Designing a minibinder against a bacterial DUF1330 domain-containing protein

Target sequence: MNKQNLSRRQFLGSSSAAGLAIASGLGVTQSANAHVVEINAISPTQEQLQEFLALPEQPVVMVNLLKFKADGGAAEYAKYSAGVGPLLEKVGARIIFSSTTAMCFLGNGDWDAIALVEYPRPAALLQMSSSPEYQAIAGFRQDGLAGQINYAVWQNA

Starting binder: DSDDDDEEEEKKLKRIKKKAKKAAKKIIKKNGGKDPKKVKVAKKLLDLAEKSNVEFAEMYLKAIQSMA

The structures and binding outcomes described here are all computed predictions, not measurements.

1. The first round tries K40R/N53S/A63T, and the modelled interface is about as good as before. Binder Thr63 packs against target Gln46 and Gln50 but lacks the backbone hydrogen bond that alanine made to Gln50. Binder Ser53 trades asparagine's hydrogen bond to target Gln135 for a main-chain bond to Ser130, while Arg40 only grazes the target. Gains and losses may cancel, and the starting design stays.

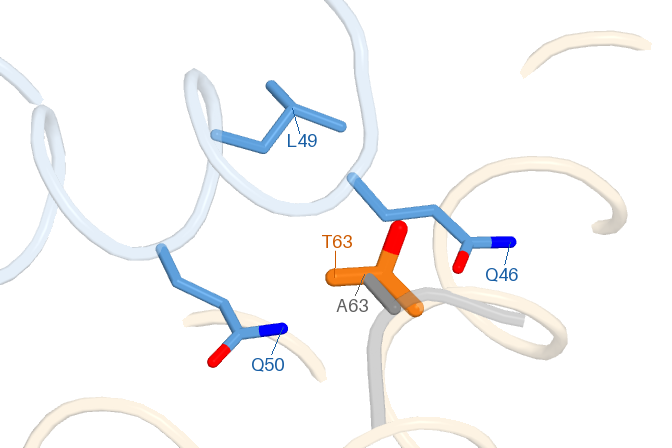
A63T beside target Gln46, Leu49 and Gln50, with the old side chain in gray, the new one in orange and target residues in blue. These views use one predicted model apiece and draw its polar contacts as dashes; the text goes by what most predictions agree on, which may be fewer bonds.

2. With F56A/A63T, the modelled interface improves. In the binder's third helix, Phe56 lay across target Ser129, Ser130 and Gln135; alanine touches only Ser130. Binder Thr63 reaches target Gln46, Leu49 and Gln50, and binder Asn53 gains hydrogen bonds to the Ser130 backbone. Removing the ring may let the loop settle closer, though neither substitution is tested alone. Both are carried forward.

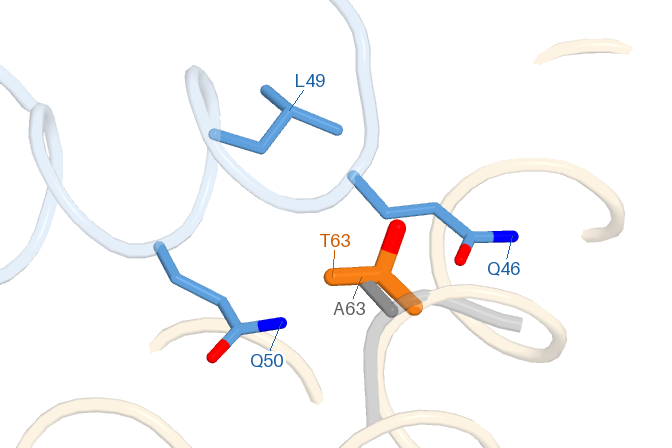
A63T with target Gln46, Leu49 and Gln50.

3. L48M/T63Q makes the modelled interface deteriorate sharply against the best design so far. Leu48, in the binder's second helix, had packed against target Leu53, Leu126 and Gln127, and Thr63 against the helix bearing Gln46. Both replacements are longer and more flexible, and may fit less snugly. No reliable binding arrangement emerges in which to check this, and the pair is dropped.

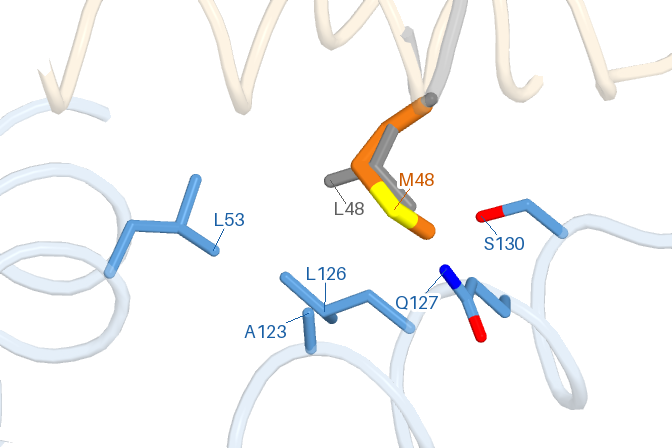
L48M laid onto the earlier design's pose, near target Leu53, Leu126 and Gln127.

4. Next comes V41I/K44M/M67Q, and the modelled interface deteriorates badly, leaving the binder's position uncertain. Methionine cannot form the salt bridge that binder Lys44 made to target Glu57, or its side-chain hydrogen bond to the Leu53 backbone. Isoleucine adds bulk where binder Val41 met target Gln50, Leu53 and Ala54, and binder residue 67 turns polar. Any of these could contribute; none is kept.

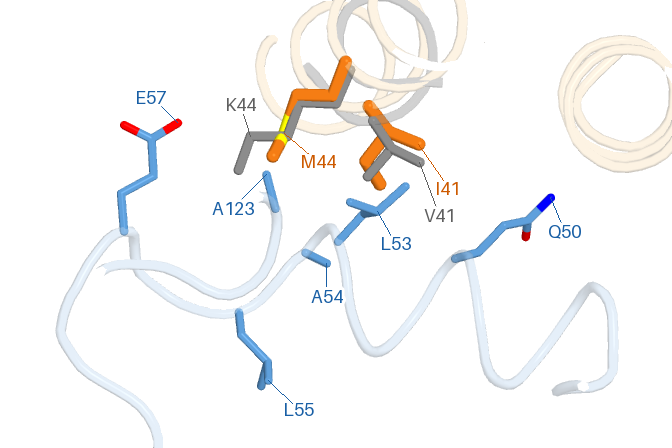
V41I and K44M near target Gln50, Leu53, Ala54 and Glu57.

5. Under Y60F/S66A/M67A, the modelled interface deteriorates greatly. Two binder hydroxyls disappear: that of Tyr60, bonded to target Ser130, and that of Ser66, bonded to Gln46 and Gln50. Phe60 packs against target Leu126 and Ser130, the shortened residue 67 still touches Gln50, and binder Asn53 loses its bonds to the Ser130 backbone. With so much lost together, no single substitution can be blamed, and the set is discarded.

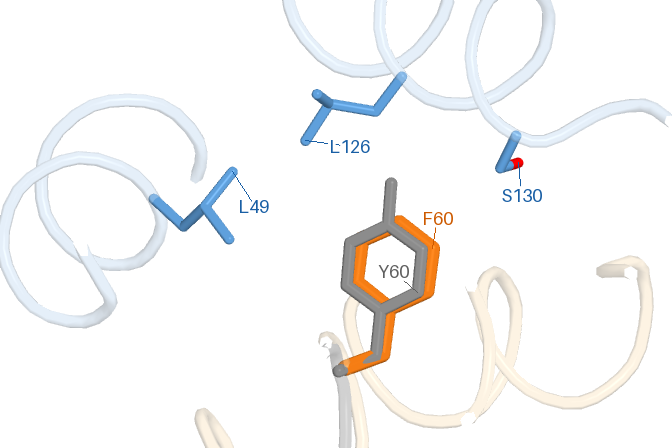
Y60F with target Leu49, Leu126 and Ser130.

6. The modelled interface deteriorates with K44R/E55M/S66Q. Binder Arg44 keeps lysine's contacts and adds a hydrogen bond to the target's Leu55 backbone. Binder Gln66 bonds to target Gln50 but no longer to Gln46, and binder Met55 gives up glutamate's faint contact with Gln135. These modest shifts do not clearly explain the decline, and the round 2 design stands.

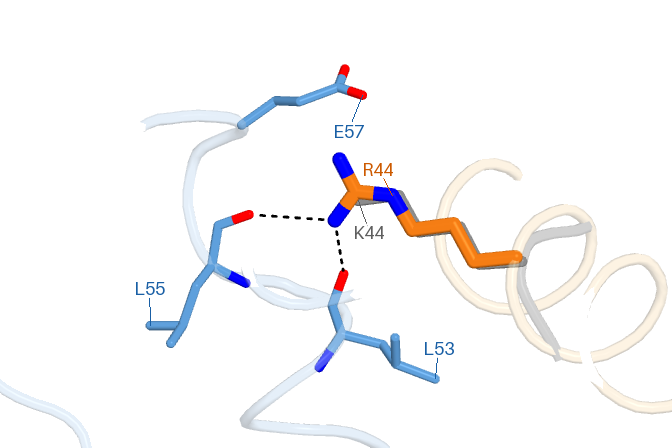
K44R with target Leu53, Leu55 and Glu57.

7. K40R/L48Y/M59Q follows, and the modelled interface deteriorates severely. No dependable complex is predicted, so only the old contacts offer clues. Tyrosine puts a large, polar-tipped ring where binder Leu48 sat between target Leu53 and Leu126, and glutamine puts an amide where binder Met59 covered target Leu49. Either could spoil nonpolar packing; K40R already appeared in the neutral first round. All three are set aside.

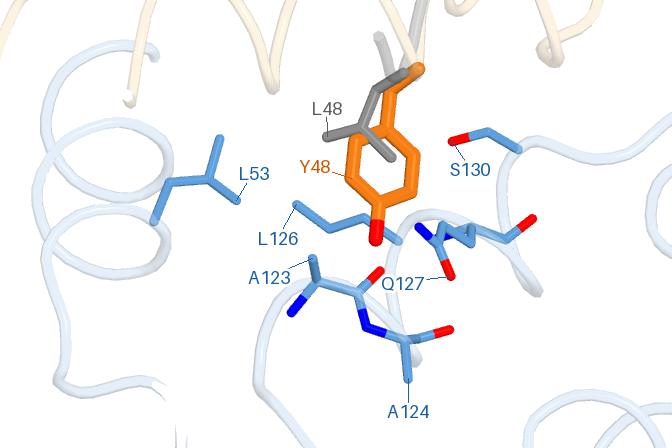
L48Y superposed on the earlier design's pose, near target Leu53, Leu126, Gln127 and Ser130.

8. L48A/N53Q/Y60L also brings a large deterioration of the modelled interface. Binder Ala48 reaches only target Leu126, losing Leu53 and Gln127. Binder Leu60 touches Leu126 instead of Leu49 and Ser130, and binder Gln53 rests on Pro132 without asparagine's hydrogen bonds. Binder Met59 also leaves target Leu49. New packing by binder Lys44 and Leu45 apparently cannot make up for the thinner core and released loop, and the variant is rejected.

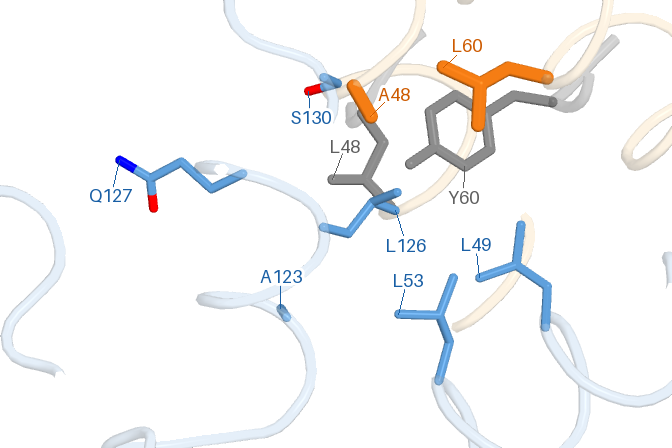
L48A and Y60L among target Leu49, Leu53, Leu126, Gln127 and Ser130.

9. With L48W/S52K/N53R, the modelled interface deteriorates drastically and the binder finds no convincing placement. Tryptophan is much bulkier than binder Leu48, while two long, positive side chains enter the loop that was hydrogen-bonded to target Ser130 and Gln135. Crowding at either site is plausible. The substitutions are not retained.

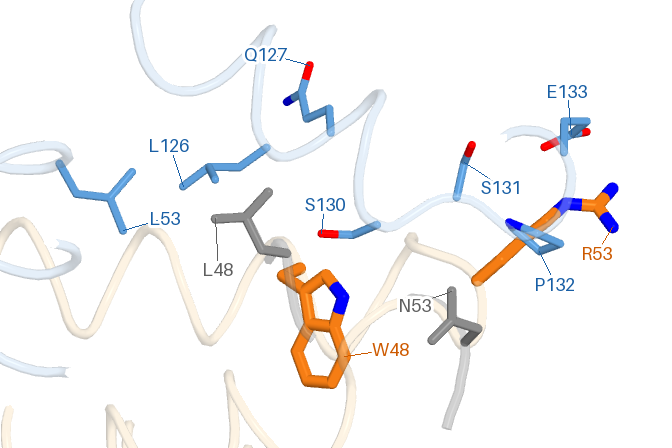
L48W and N53R laid onto the earlier design's pose, near target Leu53, Leu126, Ser130 and Pro132.

10. This round tests K44R/L45R/Y60D, and the modelled interface deteriorates steeply. Binder Leu45 had packed against target Leu53, and Tyr60 against Leu49 and Ser130. Charges at these sites would have to shed water with no obvious partner to compensate. That is a likely cost, though the prediction is too uncertain to show new contacts, and the set is dropped.

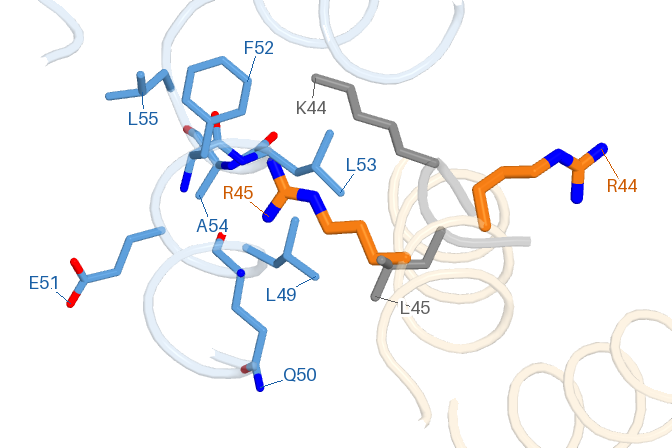
K44R and L45R placed on the earlier design's pose, beside target Leu49, Gln50, Leu53 and Ala54.

11. For D47E/E55S/Y60R, the result is a far deteriorated modelled interface with no trustworthy orientation. Binder Asp47 had no stable target contact, and Glu55 only brushed target Gln135. Suspicion therefore falls mainly on binder residue 60, where a flexible, charged side chain replaces the ring beside target Leu49 and Ser130. Nothing is carried forward.

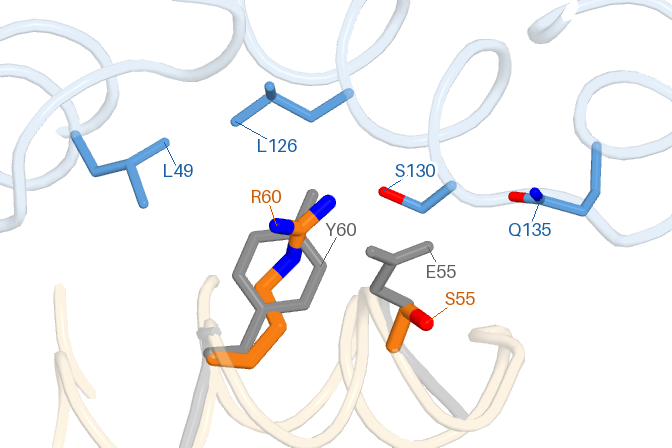
Y60R and E55S overlaid on the earlier design's pose, with target Leu49, Leu126, Ser130 and Gln135.

12. On making V41A/L45E/K51E, the modelled interface deteriorates heavily. Binder Val41 and Leu45 both covered target Leu53, so shrinking one and charging the other probably undermines that hydrophobic patch. Binder Lys51 was only marginally in contact. The variant has no well-defined binding mode, and the best design so far is unchanged.

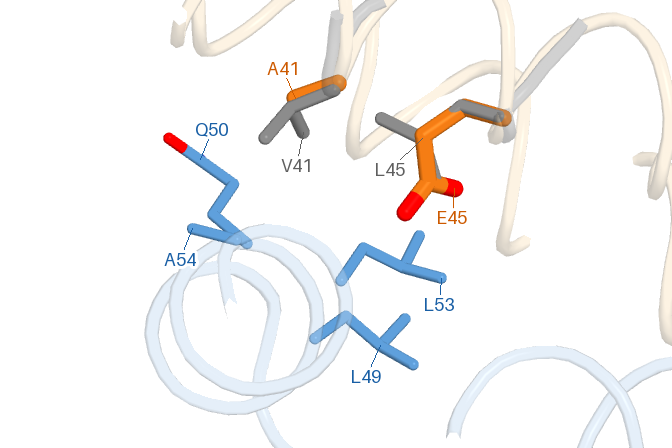
V41A and L45E laid onto the earlier design's pose, facing target Leu49, Gln50, Leu53 and Ala54.

13. V41T/A56E causes a major deterioration of the modelled interface. The binder docks differently: its Glu56 forms a salt bridge with target Arg121 and lies near the like-charged Glu57, whereas alanine sat on Ser130. Binder Thr41, valine's shape but polar, keeps target Gln50 and loses Leu53 and Ala54. A new salt bridge is apparently no substitute for the original fit, and the pair is discarded.

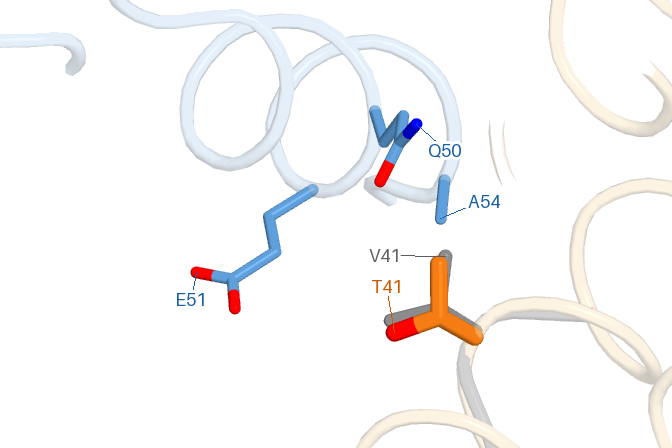
V41T, with the old binder laid onto the new pose, near target Gln50, Glu51 and Ala54.

14. With V41Y/L48H/M67N, the modelled interface again deteriorates greatly, and the binder cannot be placed with confidence. Tyrosine may be too large for binder Val41's seat on target Gln50, Leu53 and Ala54. Histidine and asparagine make the packing residues Leu48 and Met67 polar. Their separate effects are unknown, and none is adopted.

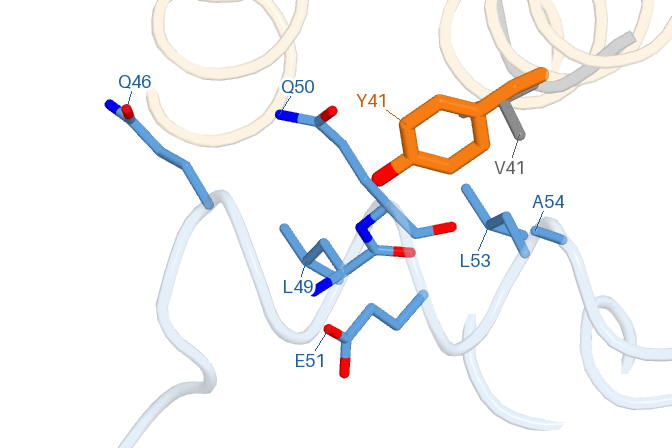
V41Y superposed on the earlier design's pose, near target Gln50, Leu53 and Ala54.

15. K44E/S52A/N53S is next, and the modelled interface improves. Binder Glu44 still packs on target Leu53 and now forms a salt bridge with Arg121, despite lying close to Glu57. Binder Lys40 takes over the Glu57 salt bridge and hydrogen-bonds to the target backbone at Leu53 and Leu55. In the binder's loop, Ala52 barely meets the target, and Ser53 keeps the main-chain bond to Ser130 while giving up Gln135. Pairing both target charges is a plausible source of the gain, although it is not isolated. This becomes the best design so far.

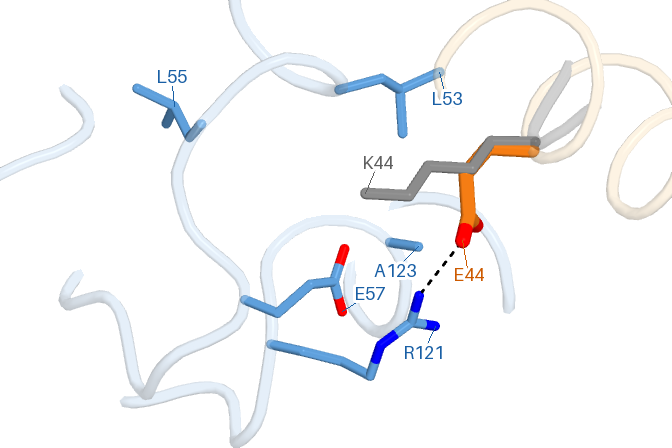
K44E with target Leu53, Leu55, Glu57 and Arg121.

16. After E44K/L45V/S53A, the modelled interface deteriorates sharply. The binder shifts, its Lys44 returns to target Glu57, and the Arg121 salt bridge goes, along with Lys40's bonds to the target backbone and binder Ser66's bond to Gln46. The shorter binder Val45 scarcely reaches target Leu53, while Ala53 preserves the main-chain bond to Ser130. Lost charge pairing and looser packing could both matter. The round 15 design stays.

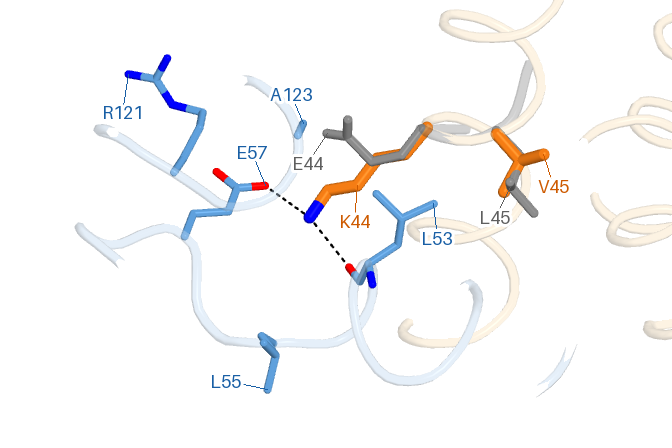
E44K and L45V with target Leu53, Glu57 and Arg121.

17. G32A/K51T/Y60F yields a modelled interface that improves on the best design so far. Binder Ala32 makes no lasting target contact, and Thr51 only skims target Ser130, Ser131 and Pro132. Binder Phe60 still packs on Ser130 but loses tyrosine's hydrogen bond and its contact with Leu49. The contacts do not explain the gain. They do show that the hydroxyl is dispensable here, hinting that round 5 suffered from its other substitutions or its different background. All three are kept.

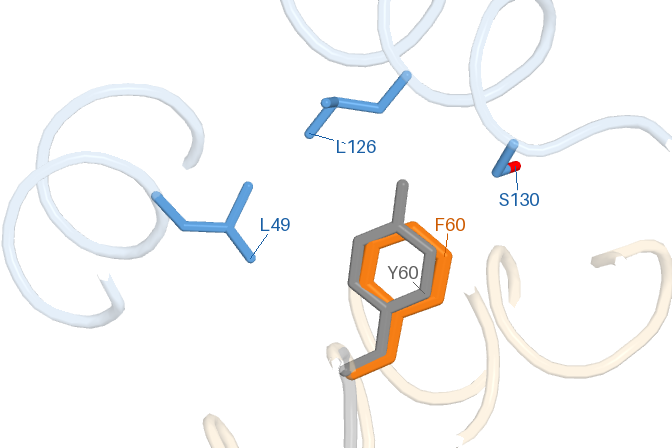
Y60F beside target Leu49, Leu126 and Ser130.

18. With S53T/M67H, the modelled interface deteriorates. Binder Thr53 keeps the main-chain bond to target Ser130 and adds packing on Pro132 and Gln135, while His67 touches Gln50 as methionine did. More contact is not necessarily a better fit: a branched residue might strain the loop, or histidine might pack less well, but the contacts do not settle it. Neither is retained.

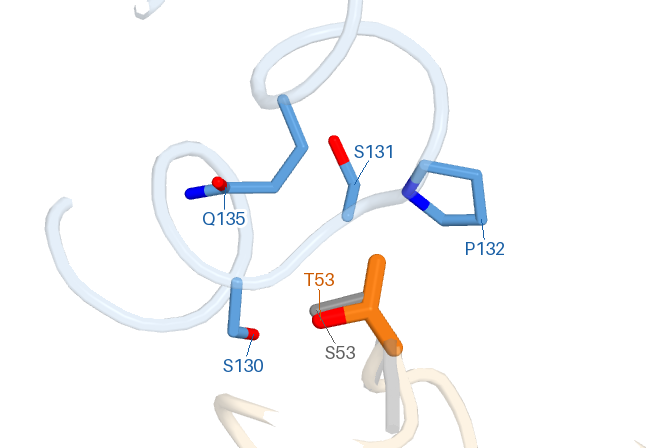
S53T with target Ser130, Ser131, Pro132 and Gln135.

19. A52L/S53L/M67T makes the modelled interface deteriorate severely, with no credible docked arrangement. Two leucines replace small residues where the binder's loop approaches target Ser130 and Pro132, possibly blocking the main-chain hydrogen bond. Threonine also shortens the binder side chain that lay against target Gln50. The set is rejected.

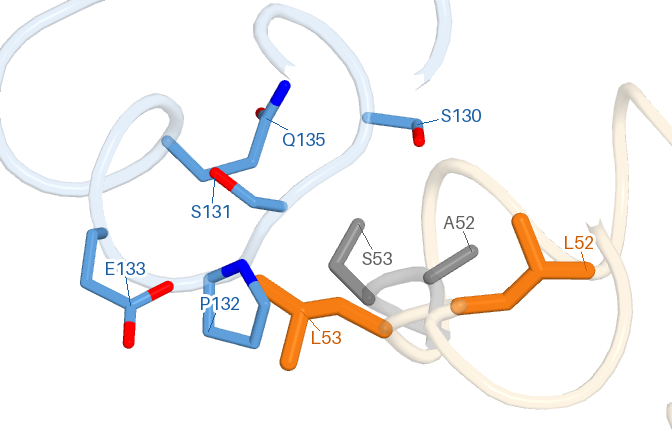
S53L and A52L laid onto the earlier design's pose, near target Ser130, Pro132 and Gln135.

The best design overall comes from round 17 and carries G32A/K44E/K51T/S52A/N53S/F56A/Y60F/A63T. Its modelled interface is confidently predicted and greatly improved over the start.

Final binder: DSDDDDEEEEKKLKRIKKKAKKAAKKIIKKNAGKDPKKVKVAKELLDLAETASVEAAEMFLKTIQSMA

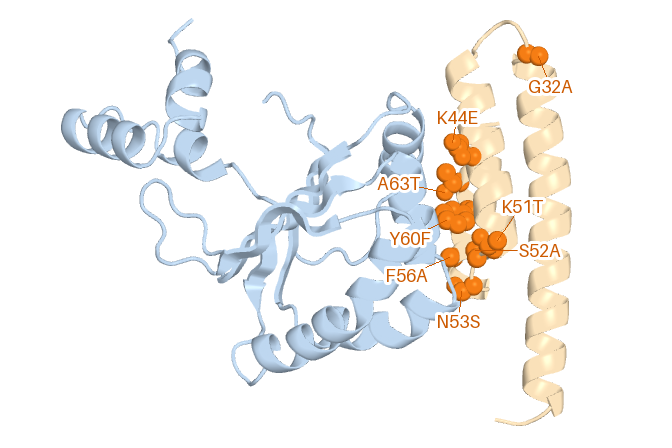
The whole final complex, with the target in pale blue, the binder in pale orange and side chains that differ from the start as orange spheres.

The predictions favor a nonpolar core of binder Val41, Leu45 and Leu48 around target Leu53, with Leu48 also reaching Leu126 and Gln127, and Met59 covering target Leu49. Every variant that altered one of these four did much worse, though always alongside other substitutions. At the edge, they favor complementary charges: binder Lys40 for target Glu57 and the nearby backbone, and Glu44 for Arg121.

Near target Ser130, the predicted preference is for small binder residues at 52, 53 and 56, a main-chain hydrogen bond from 53, and an aromatic ring at 60 that needs no hydroxyl. Binder Thr63 and Met67 pack against target Gln50, and Ser66 hydrogen-bonds to it. The things to avoid, on these predictions, are resizing the core residues or making them polar, placing charge at binder positions 45, 56 or 60, and crowding the loop with large side chains.